Engineer: The target is the bacterial histidine biosynthesis bifunctional protein HisIE, possibly a single domain of it: MPTIVIDDRTKQVLMMAYVNEESFNLSLKTRQTWFWSRSRKELWHKGATSGNTQQIVSIDIDCDEDTLLMKVIPAGPACHTGHTSCFYRTILPVANEEE

The starting binder is an antibody Fv: VH: EVKLEESGGGLVQPGGSMKLSCAASGFYFRLIIMDWVRQSPEKGLEWVAEIHAKIFGGAIHYAESVKGRFTVSRDDSKSSVYLQMNSLRAEDTGIYYCSGILWQYWGQGTLVTVSA VL: QVVLTQSPGIMSASPGEKVTITCSASSSLDDVYWFQQKPGTSPKLWIYSTSKLASGVPARFRGSGSGTSYSLTISRMEAEDAATYYCQQYDSYPLTFGGGTKLEIK

This is the structural model for those sequences.
Amino acid sequence: MPTIVIDDRTKQVLMMAYVNEESFNLSLKTRQTWFWSRSRKELWHKGATSGNTQQIVSIDIDCDEDTLLMKVIPAGPACHTGHTSCFYRTILPVANEEE
Amino acid sequence: EVKLEESGGGLVQPGGSMKLSCAASGFYFRLIIMDWVRQSPEKGLEWVAEIHAKIFGGAIHYAESVKGRFTVSRDDSKSSVYLQMNSLRAEDTGIYYCSGILWQYWGQGTLVTVSA
Amino acid sequence: QVVLTQSPGIMSASPGEKVTITCSASSSLDDVYWFQQKPGTSPKLWIYSTSKLASGVPARFRGSGSGTSYSLTISRMEAEDAATYYCQQYDSYPLTFGGGTKLEIK
């Protein structure tokens, strides 16, 4: 199940990952984001090693019941590159309508 | 607000049957694992059964003491979980609670008394 | 099946005393849950993930432990803390509770 993670305070989209039943229920249990790595076929506790954990404030589901939204308070950057958000590369920039 | 409300308890003879209900409101029930837990003065809190979300495969687990006699089920359209209890024994006497969101919410309990 | 053994079964404490309740597991666990229950009421989640206080739980409560040994500590006993406390494991089926510790105020 795809999962979008946003910063609850800034509303910035931080990252996207996937959950299965086990990672979803671990997220509920710990109030920290847990994911399922489809490529490694293993559970993933975000920030367990780096300390950049994500404290869950709330979890919502979309209208089709196939995507989660997790609102979090991050302890640090969401991206392994050190960026606050994994969405740091721009393909189509905002037009310069104003300064 | 989250609310869980058990019903269906009462007095029943040994060997009898009873069905408990738990109605949930205030959260998105369809993704949540639900549990039945019972309590007696002699044994304290005893886990009875657990039912997982259908979207994740709907796994069901039972305590050994009730396996084969009890059936847990859920109706996501009614935000409800059920416990069908057959072949009841005196040791099944107790207060039966439903619990959800990993123990965060509990109902008020419903009393089941199995007595001749 | 994981057996949880709580100690003591019953204890009394005076206001202001430090209280420690233990939960010993028959095999190693990742985490333990703690519940508070007062007579005539449903159990309440008190401590989750071994050490994290549930909503509304006073800061005088602390959970700790790892492996087979876990504890719930009250830094200074208050009259409202008199209750029965249960530990619980969710690592493996069947899910199991400890036998409970009845904490009384002197």
């Amino acid at each position: 199940m795809p999962t979008i993670v946003i910063d609850d305070r800034t509303k910035q989209v931080l990252m996207m990952a996937y959950v299965n039943e086990e990672s979803f229920n671990l997220s509920l249990k710990t109030r920290q984001t847990w994911f399922w790595s489809r490529s490694r076929k293993e559970l993933w506790h975000k920030g367990a090693t780096s300390g950049n954990t994500q404290q869950i404030v709330s979890i919502d589901i979309d209208c089709d019941e196939d995507t989660l939204l997790m609102k979090v308070i991050p302890a640090g950057p969401a991206c392994h590159t050190g960026h606050t958000s994994c969405f740091y590369r721009t393909i189509l920039p905002v037009a310069n309508e104003e300064e | 607000e989250v609310k869980l409300e058990e019903s269906g308890g009462g007095l029943v003879q040994p060997g009898g049957s009873m069905k408990l209900s738990c109605a949930a409101s205030g959260f998105y029930f369809r993704l949540i694992i639900m549990d039945w837990v019972r309590q007696s003065p002699e044994k304290g809190l005893e886990w009875v059964a657990e039912i997982h979300a259908k979207i994740f495969g709907g796994a069901i687990h039972y305590a050994e003491s009730v396996k084969g006699r009890f059936t847990v089920s859920r109706d996501d359209s009614k935000s409800s979980v059920y416990l069908q209890m057959n072949s009841l024994r005196a040791e099944d006497t107790g207060i039966y609670y439903c619990s959800g969101i990993l123990w965060q919410y509990w109902g008020q309990g419903t009393l089941v008394t199995v007595s001749a | 099946q994981v057996v949880l053994t709580q100690s003591p079964g019953i204890m009394s404490a005076s206001p202001g005393e430090k209280v420690t309740i233990t939960c010993s597991a028959s095999s190693s666990l990742d985490d333990v849950y703690w519940f508070q229950q007062k007579p005539g009421t449903s159990p309440k989640l008190w401590i989750y993930s071994t050490s994290k206080l549930a909503s509304g739980v006073p800061a005088r409560f602390r959970g700790s432990g790892s492996g087979t040994s876990y504890s719930l500590t009250i830094s200074r006993m208050e009259a409202e803390d008199a209750a029965t406390y249960y530990c619980q494991q969710y690592d493996s089926y069947p899910l199991t509770f400890g036998g409970g510790t009845k904490l009384e105020i002197k």

Where do they meet?

Analyst: The heavy chain covers a hydrophobic patch formed by the target's Phe24, Leu28 and Ile61, along with polar Glu21, Asn25 and Glu65. The light chain faces target Lys29, Thr30 and Arg31. Binder residues carry H: or L: and are numbered sequentially along each chain; target residues have no prefix. All structures and outcomes here are computed predictions, with nothing measured experimentally.

Engineer: Each step modifies the best design so far, the parent sequence. What does H:L31K do?

Analyst: Predicted affinity falls sharply. H:Leu31, in CDR-H1, rests against Phe24 and Ile61, and with lysine the binder cannot be placed reliably. Burying a charge in that hydrophobic patch is probably costly.

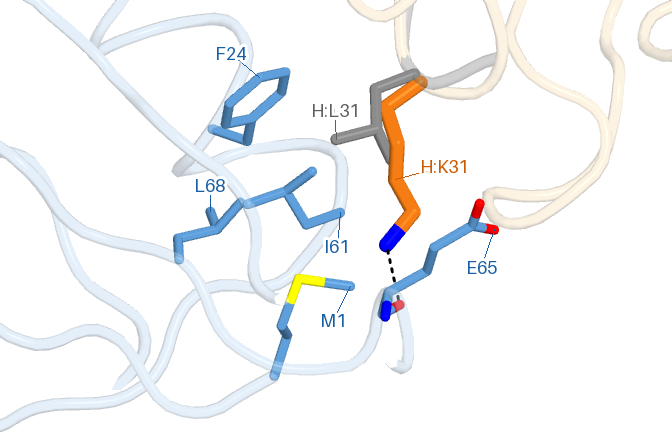
H:L31K is shown with the old side chain gray, the new one orange, and target Met1, Phe24, Ile61, Glu65 and Leu68 blue. These views use one predicted model apiece and draw its polar contacts as dashes; a bond that most other predictions lack is treated as absent in the text.

Engineer: And L:D31E?

Analyst: Computed binding goes up, and this becomes the parent sequence. The CDR-L1 aspartate only grazes Lys29, whereas glutamate forms a salt bridge, perhaps because its extra length helps in this pose. H:Ile55 also gains Met1, though heavy-chain contacts with Asn25, Leu28 and Arg31 are lost.

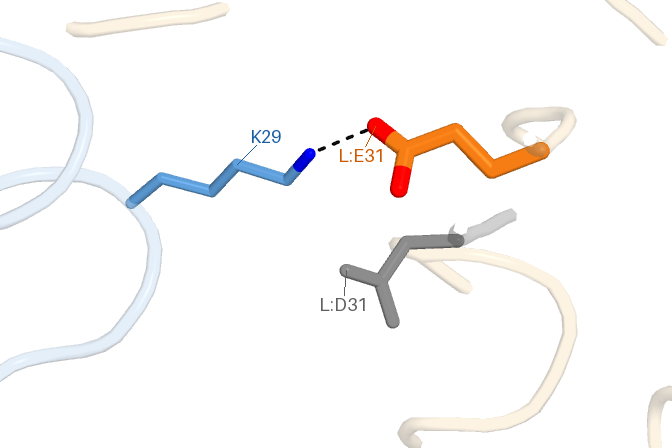
L:D31E is shown beside target Lys29.

Engineer: What about H:I33T + H:A53V + H:I55V + L:Y48F?

Analyst: That is a far poorer predicted binder. In the parent sequence H:Ile55 lies against Met1, while H:Ile33 skims Glu21 and Asn25, H:Ala53 skims Glu21, and framework L:Tyr48 skims Lys29. The variant has no dependable pose, so the contacts cannot show which replacement is responsible.

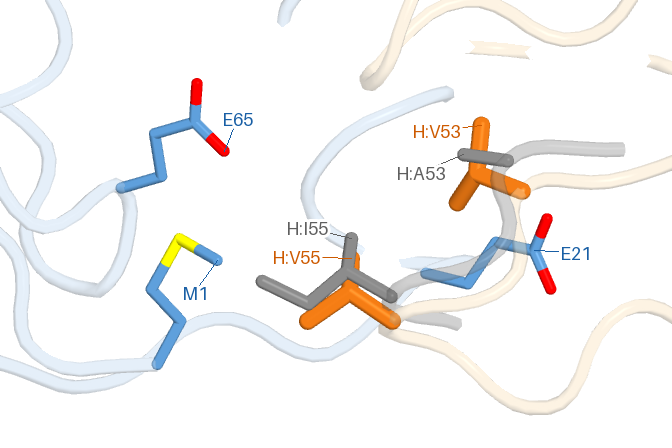
H:I55V + H:A53V appear with target Met1, Glu21 and Glu65.

Engineer: How does H:L102Q fare?

Analyst: The modelled interface improves, and the replacement is kept. This CDR-H3 leucine sits against Asn25 and Lys29. Glutamine preserves both contacts, reaches Leu28 and hydrogen-bonds to Asn25, which H:Ile33 also meets again. An amide seems to suit this partly polar stretch of helix.

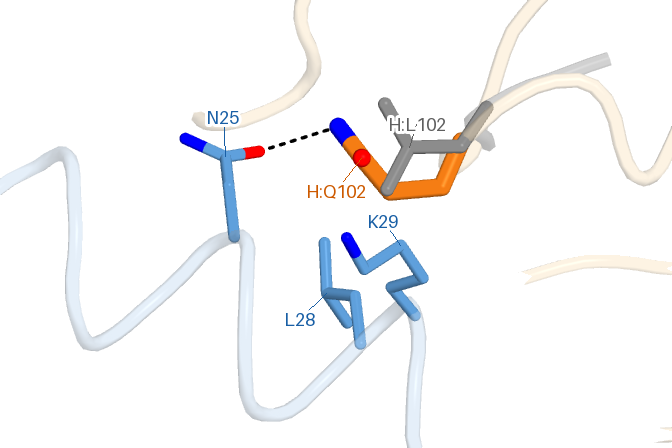
H:L102Q is drawn with target Asn25, Leu28 and Lys29.

Engineer: And H:L31V + H:I33N + H:F56R + H:Q102Y?

Analyst: It comes out far behind in the prediction. Valine hardly reaches Phe24 and Ile61, and asparagine gives up the Asn25 contact. H:Arg56 keeps Phe24, loses Asn20 and bonds to Glu21 and Asn25, while H:His52 loses Glu21. H:Tyr102 retains glutamine's contacts. Lost packing may outweigh the new bonds, including two to Arg31, but no replacement is isolated.

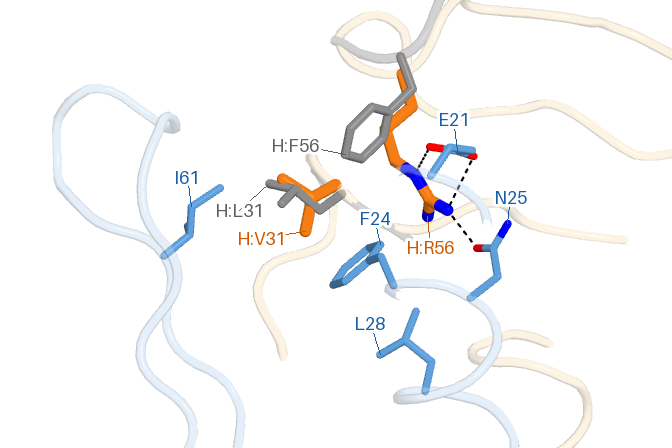
H:F56R + H:L31V appear with target Glu21, Phe24, Asn25, Leu28 and Ile61, the old binder superposed on the new pose.

Engineer: What happens with H:I32M + H:Q102E?

Analyst: Computed binding goes down. Methionine settles against Phe24 and Leu28, where isoleucine only brushes Leu28. Glutamate, however, loses glutamine's Asn25 hydrogen bond and Leu28 contact. That loss is a plausible cause, although either replacement could contribute.

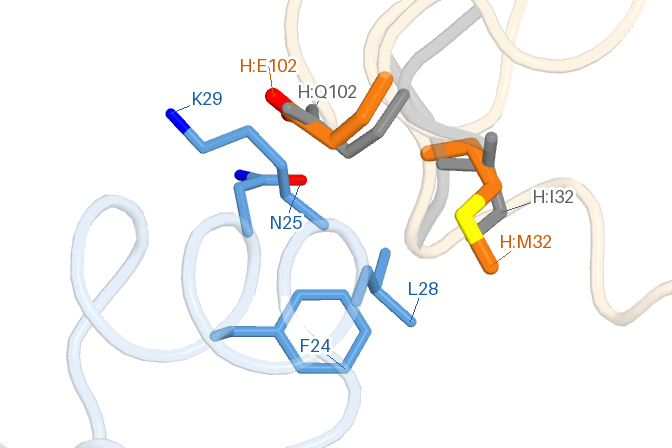
H:Q102E + H:I32M are shown with target Phe24, Asn25, Leu28 and Lys29.

Engineer: And H:G57S?

Analyst: Predicted affinity is about level, so the parent sequence stays. The CDR-H2 glycine has no lasting target contact, and serine adds a hydrogen bond to Glu21. Such a bond may only repay the cost of displacing water.

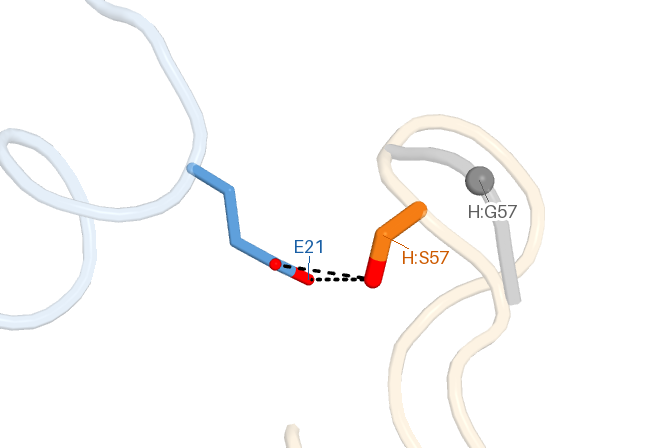
H:G57S is drawn beside target Glu21.

Engineer: What does L:E31K do?

Analyst: The modelled interface deteriorates badly. The salt bridge to Lys29 gives way to two positive charges close together, which probably repel.

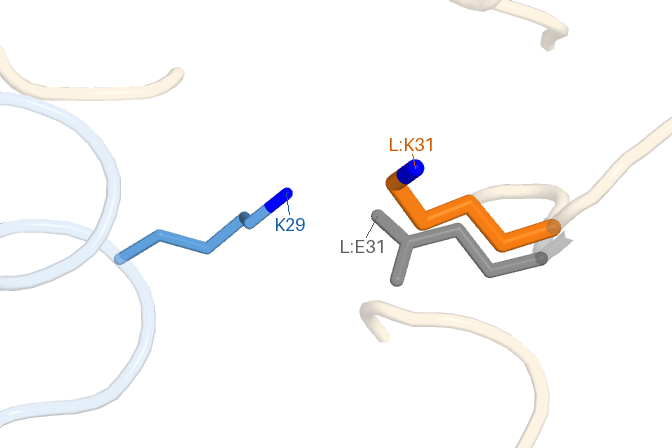
L:E31K appears with target Lys29.

Engineer: How about H:L31F?

Analyst: Computed binding hardly moves, and leucine stays. Phenylalanine keeps the contacts with Met1, Phe24 and Ile61 and adds Glu65. The patch apparently accepts an aromatic ring without rewarding it.

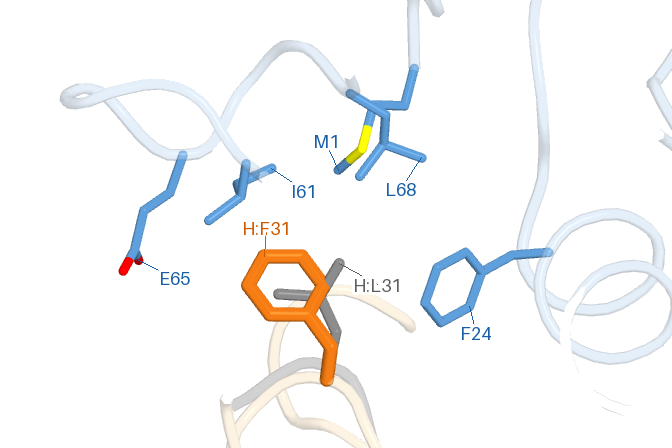
H:L31F is shown among target Met1, Phe24, Ile61, Glu65 and Leu68.

Engineer: And H:L31W?

Analyst: Predicted affinity falls. Tryptophan keeps leucine's partners, adds Leu68 and hydrogen-bonds to Glu65, but H:Ile55 loses Met1. The contacts alone do not explain the drop; the larger ring may crowd its neighbours.

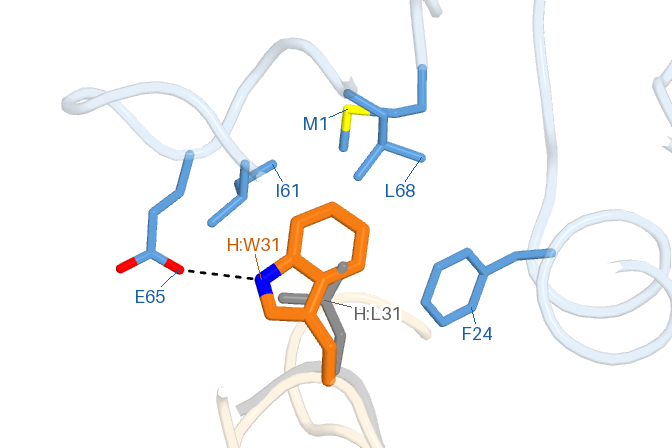
H:L31W is shown among target Met1, Phe24, Ile61, Glu65 and Leu68.

Engineer: What comes of H:Y28S?

Analyst: It roughly ties in the prediction and is not kept. Serine retains the CDR-H1 tyrosine's hydrogen bond to Glu65 but loses its packing against Ile61 and Glu65. Elsewhere, H:Ile32 gains Phe24 and H:Ile101 gains Leu28, while H:Ile55 loses Met1 and H:Phe56 loses Phe24. These shifts may cancel.

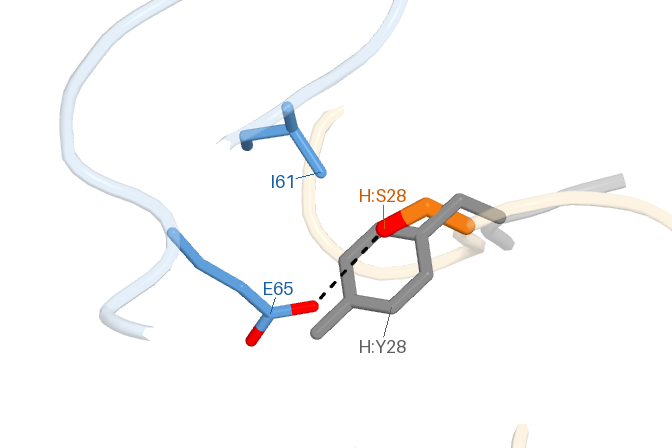
H:Y28S appears with target Ile61 and Glu65.

Engineer: And H:I33R + H:F56H?

Analyst: Computed binding goes down steeply. In the parent sequence H:Ile33 meets Asn25, and H:Phe56 lies across Asn20, Glu21 and Phe24. The variant yields no trustworthy complex. Both positions become more polar, which may spoil that packing, but their effects cannot be separated.

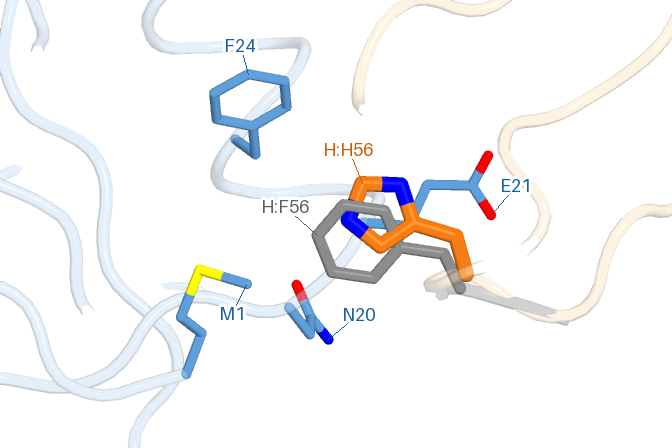
H:F56H is drawn with target Met1, Asn20, Glu21 and Phe24.

Engineer: What about H:I33L + L:Y33E?

Analyst: Predicted affinity is essentially unchanged, so the parent sequence stands. Leucine loosens the contact with Asn25, and glutamate scarcely reaches Lys29, against which tyrosine rests. Meanwhile L:Tyr90 hydrogen-bonds to Lys29 and H:Ile32 gains Phe24, possibly compensating. An acid near Lys29 does not automatically form a salt bridge.

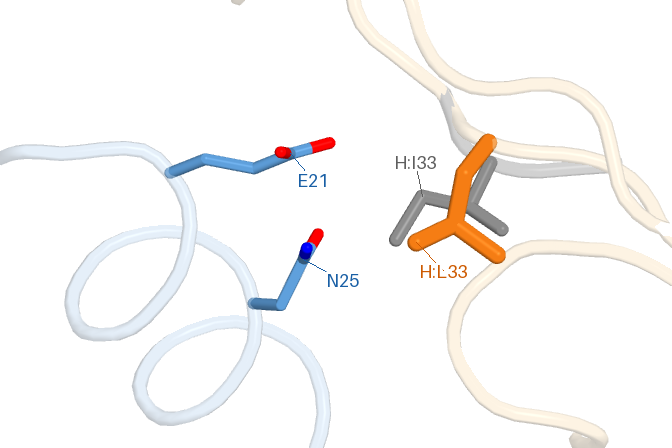
H:I33L is shown with target Glu21 and Asn25.

Engineer: How does H:R30G + H:I55R fare?

Analyst: It is a better predicted binder and becomes the parent sequence. Glycine removes a CDR-H1 salt bridge to Glu65, and the CDR-H2 arginine trades packing against Met1 for glancing contact with Met1, Glu65 and Asp66. These contacts do not account for the gain.

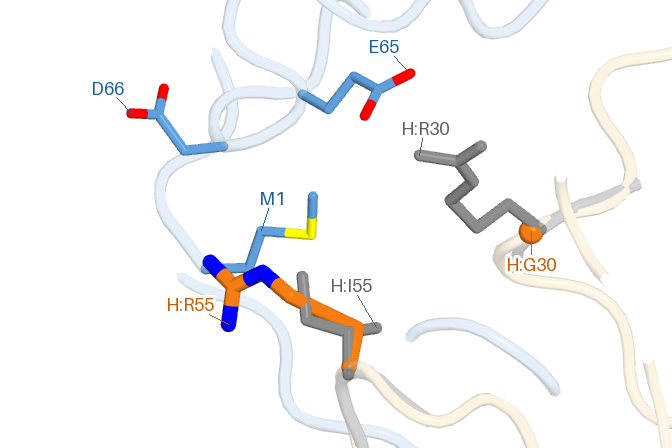
H:I55R + H:R30G appear with target Met1, Glu65 and Asp66.

Engineer: And L:E31D + L:T50S + L:A54N + L:Y90D?

Analyst: This step comes out ahead in the prediction, and all four replacements are kept. L:Asp31 now holds the Lys29 salt bridge, so glutamate's length is unnecessary in this setting. L:Asp90 in CDR-L3 also pairs with Lys29, and L:Asn54 in CDR-L2 hydrogen-bonds to Arg31, where neither predecessor has a stable contact. L:Ser50, like threonine, has none.

Elsewhere, H:Arg55 engages Met1 and the Glu65 backbone, while a few contacts with Asn25, Leu28 and Lys29 lapse. Better pairing with the target's basic residues probably helps, though no single replacement can take the credit.

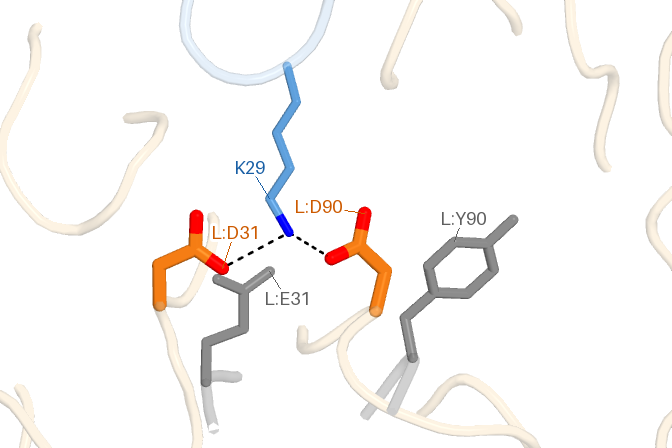
L:E31D + L:Y90D are drawn with target Lys29.

Engineer: Which design is best overall?

Analyst: The one carrying H:R30G + H:I55R + H:L102Q + L:T50S + L:A54N + L:Y90D, with L:Asp31 as at the start. Its predicted affinity is far above the starting design's, and its interface is modelled with confidence: VH: EVKLEESGGGLVQPGGSMKLSCAASGFYFGLIIMDWVRQSPEKGLEWVAEIHAKRFGGAIHYAESVKGRFTVSRDDSKSSVYLQMNSLRAEDTGIYYCSGIQWQYWGQGTLVTVSA VL: QVVLTQSPGIMSASPGEKVTITCSASSSLDDVYWFQQKPGTSPKLWIYSSSKLNSGVPARFRGSGSGTSYSLTISRMEAEDAATYYCQQDDSYPLTFGGGTKLEIK

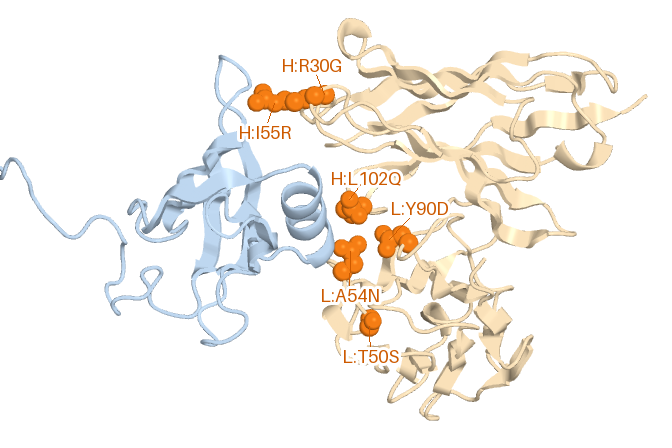
The whole final complex shows the target in pale blue, the binder in pale orange, and side chains that differ from the start as orange spheres.

Engineer: What does this target want from a binder?

Analyst: The predictions favor leucine or phenylalanine at H:31, against Met1, Phe24 and Ile61, and glutamine at H:102, bonding to Asn25. They favor an acid at L:31 facing Lys29. The best design adds L:Asp90 there, L:Asn54 at Arg31 and H:Arg55 near Glu65, each supported only as part of a group. It retains H:His52 at Glu21, aromatic H:Phe56 over Phe24 and aliphatic H:Ile33 at Asn25, whose separate contributions are untested.

The predictions disfavor lysine or tryptophan at H:31, lysine at L:31, and the combinations that put polar residues at H:33 and H:56. An added hydrogen bond or a larger contact surface does not by itself raise computed binding.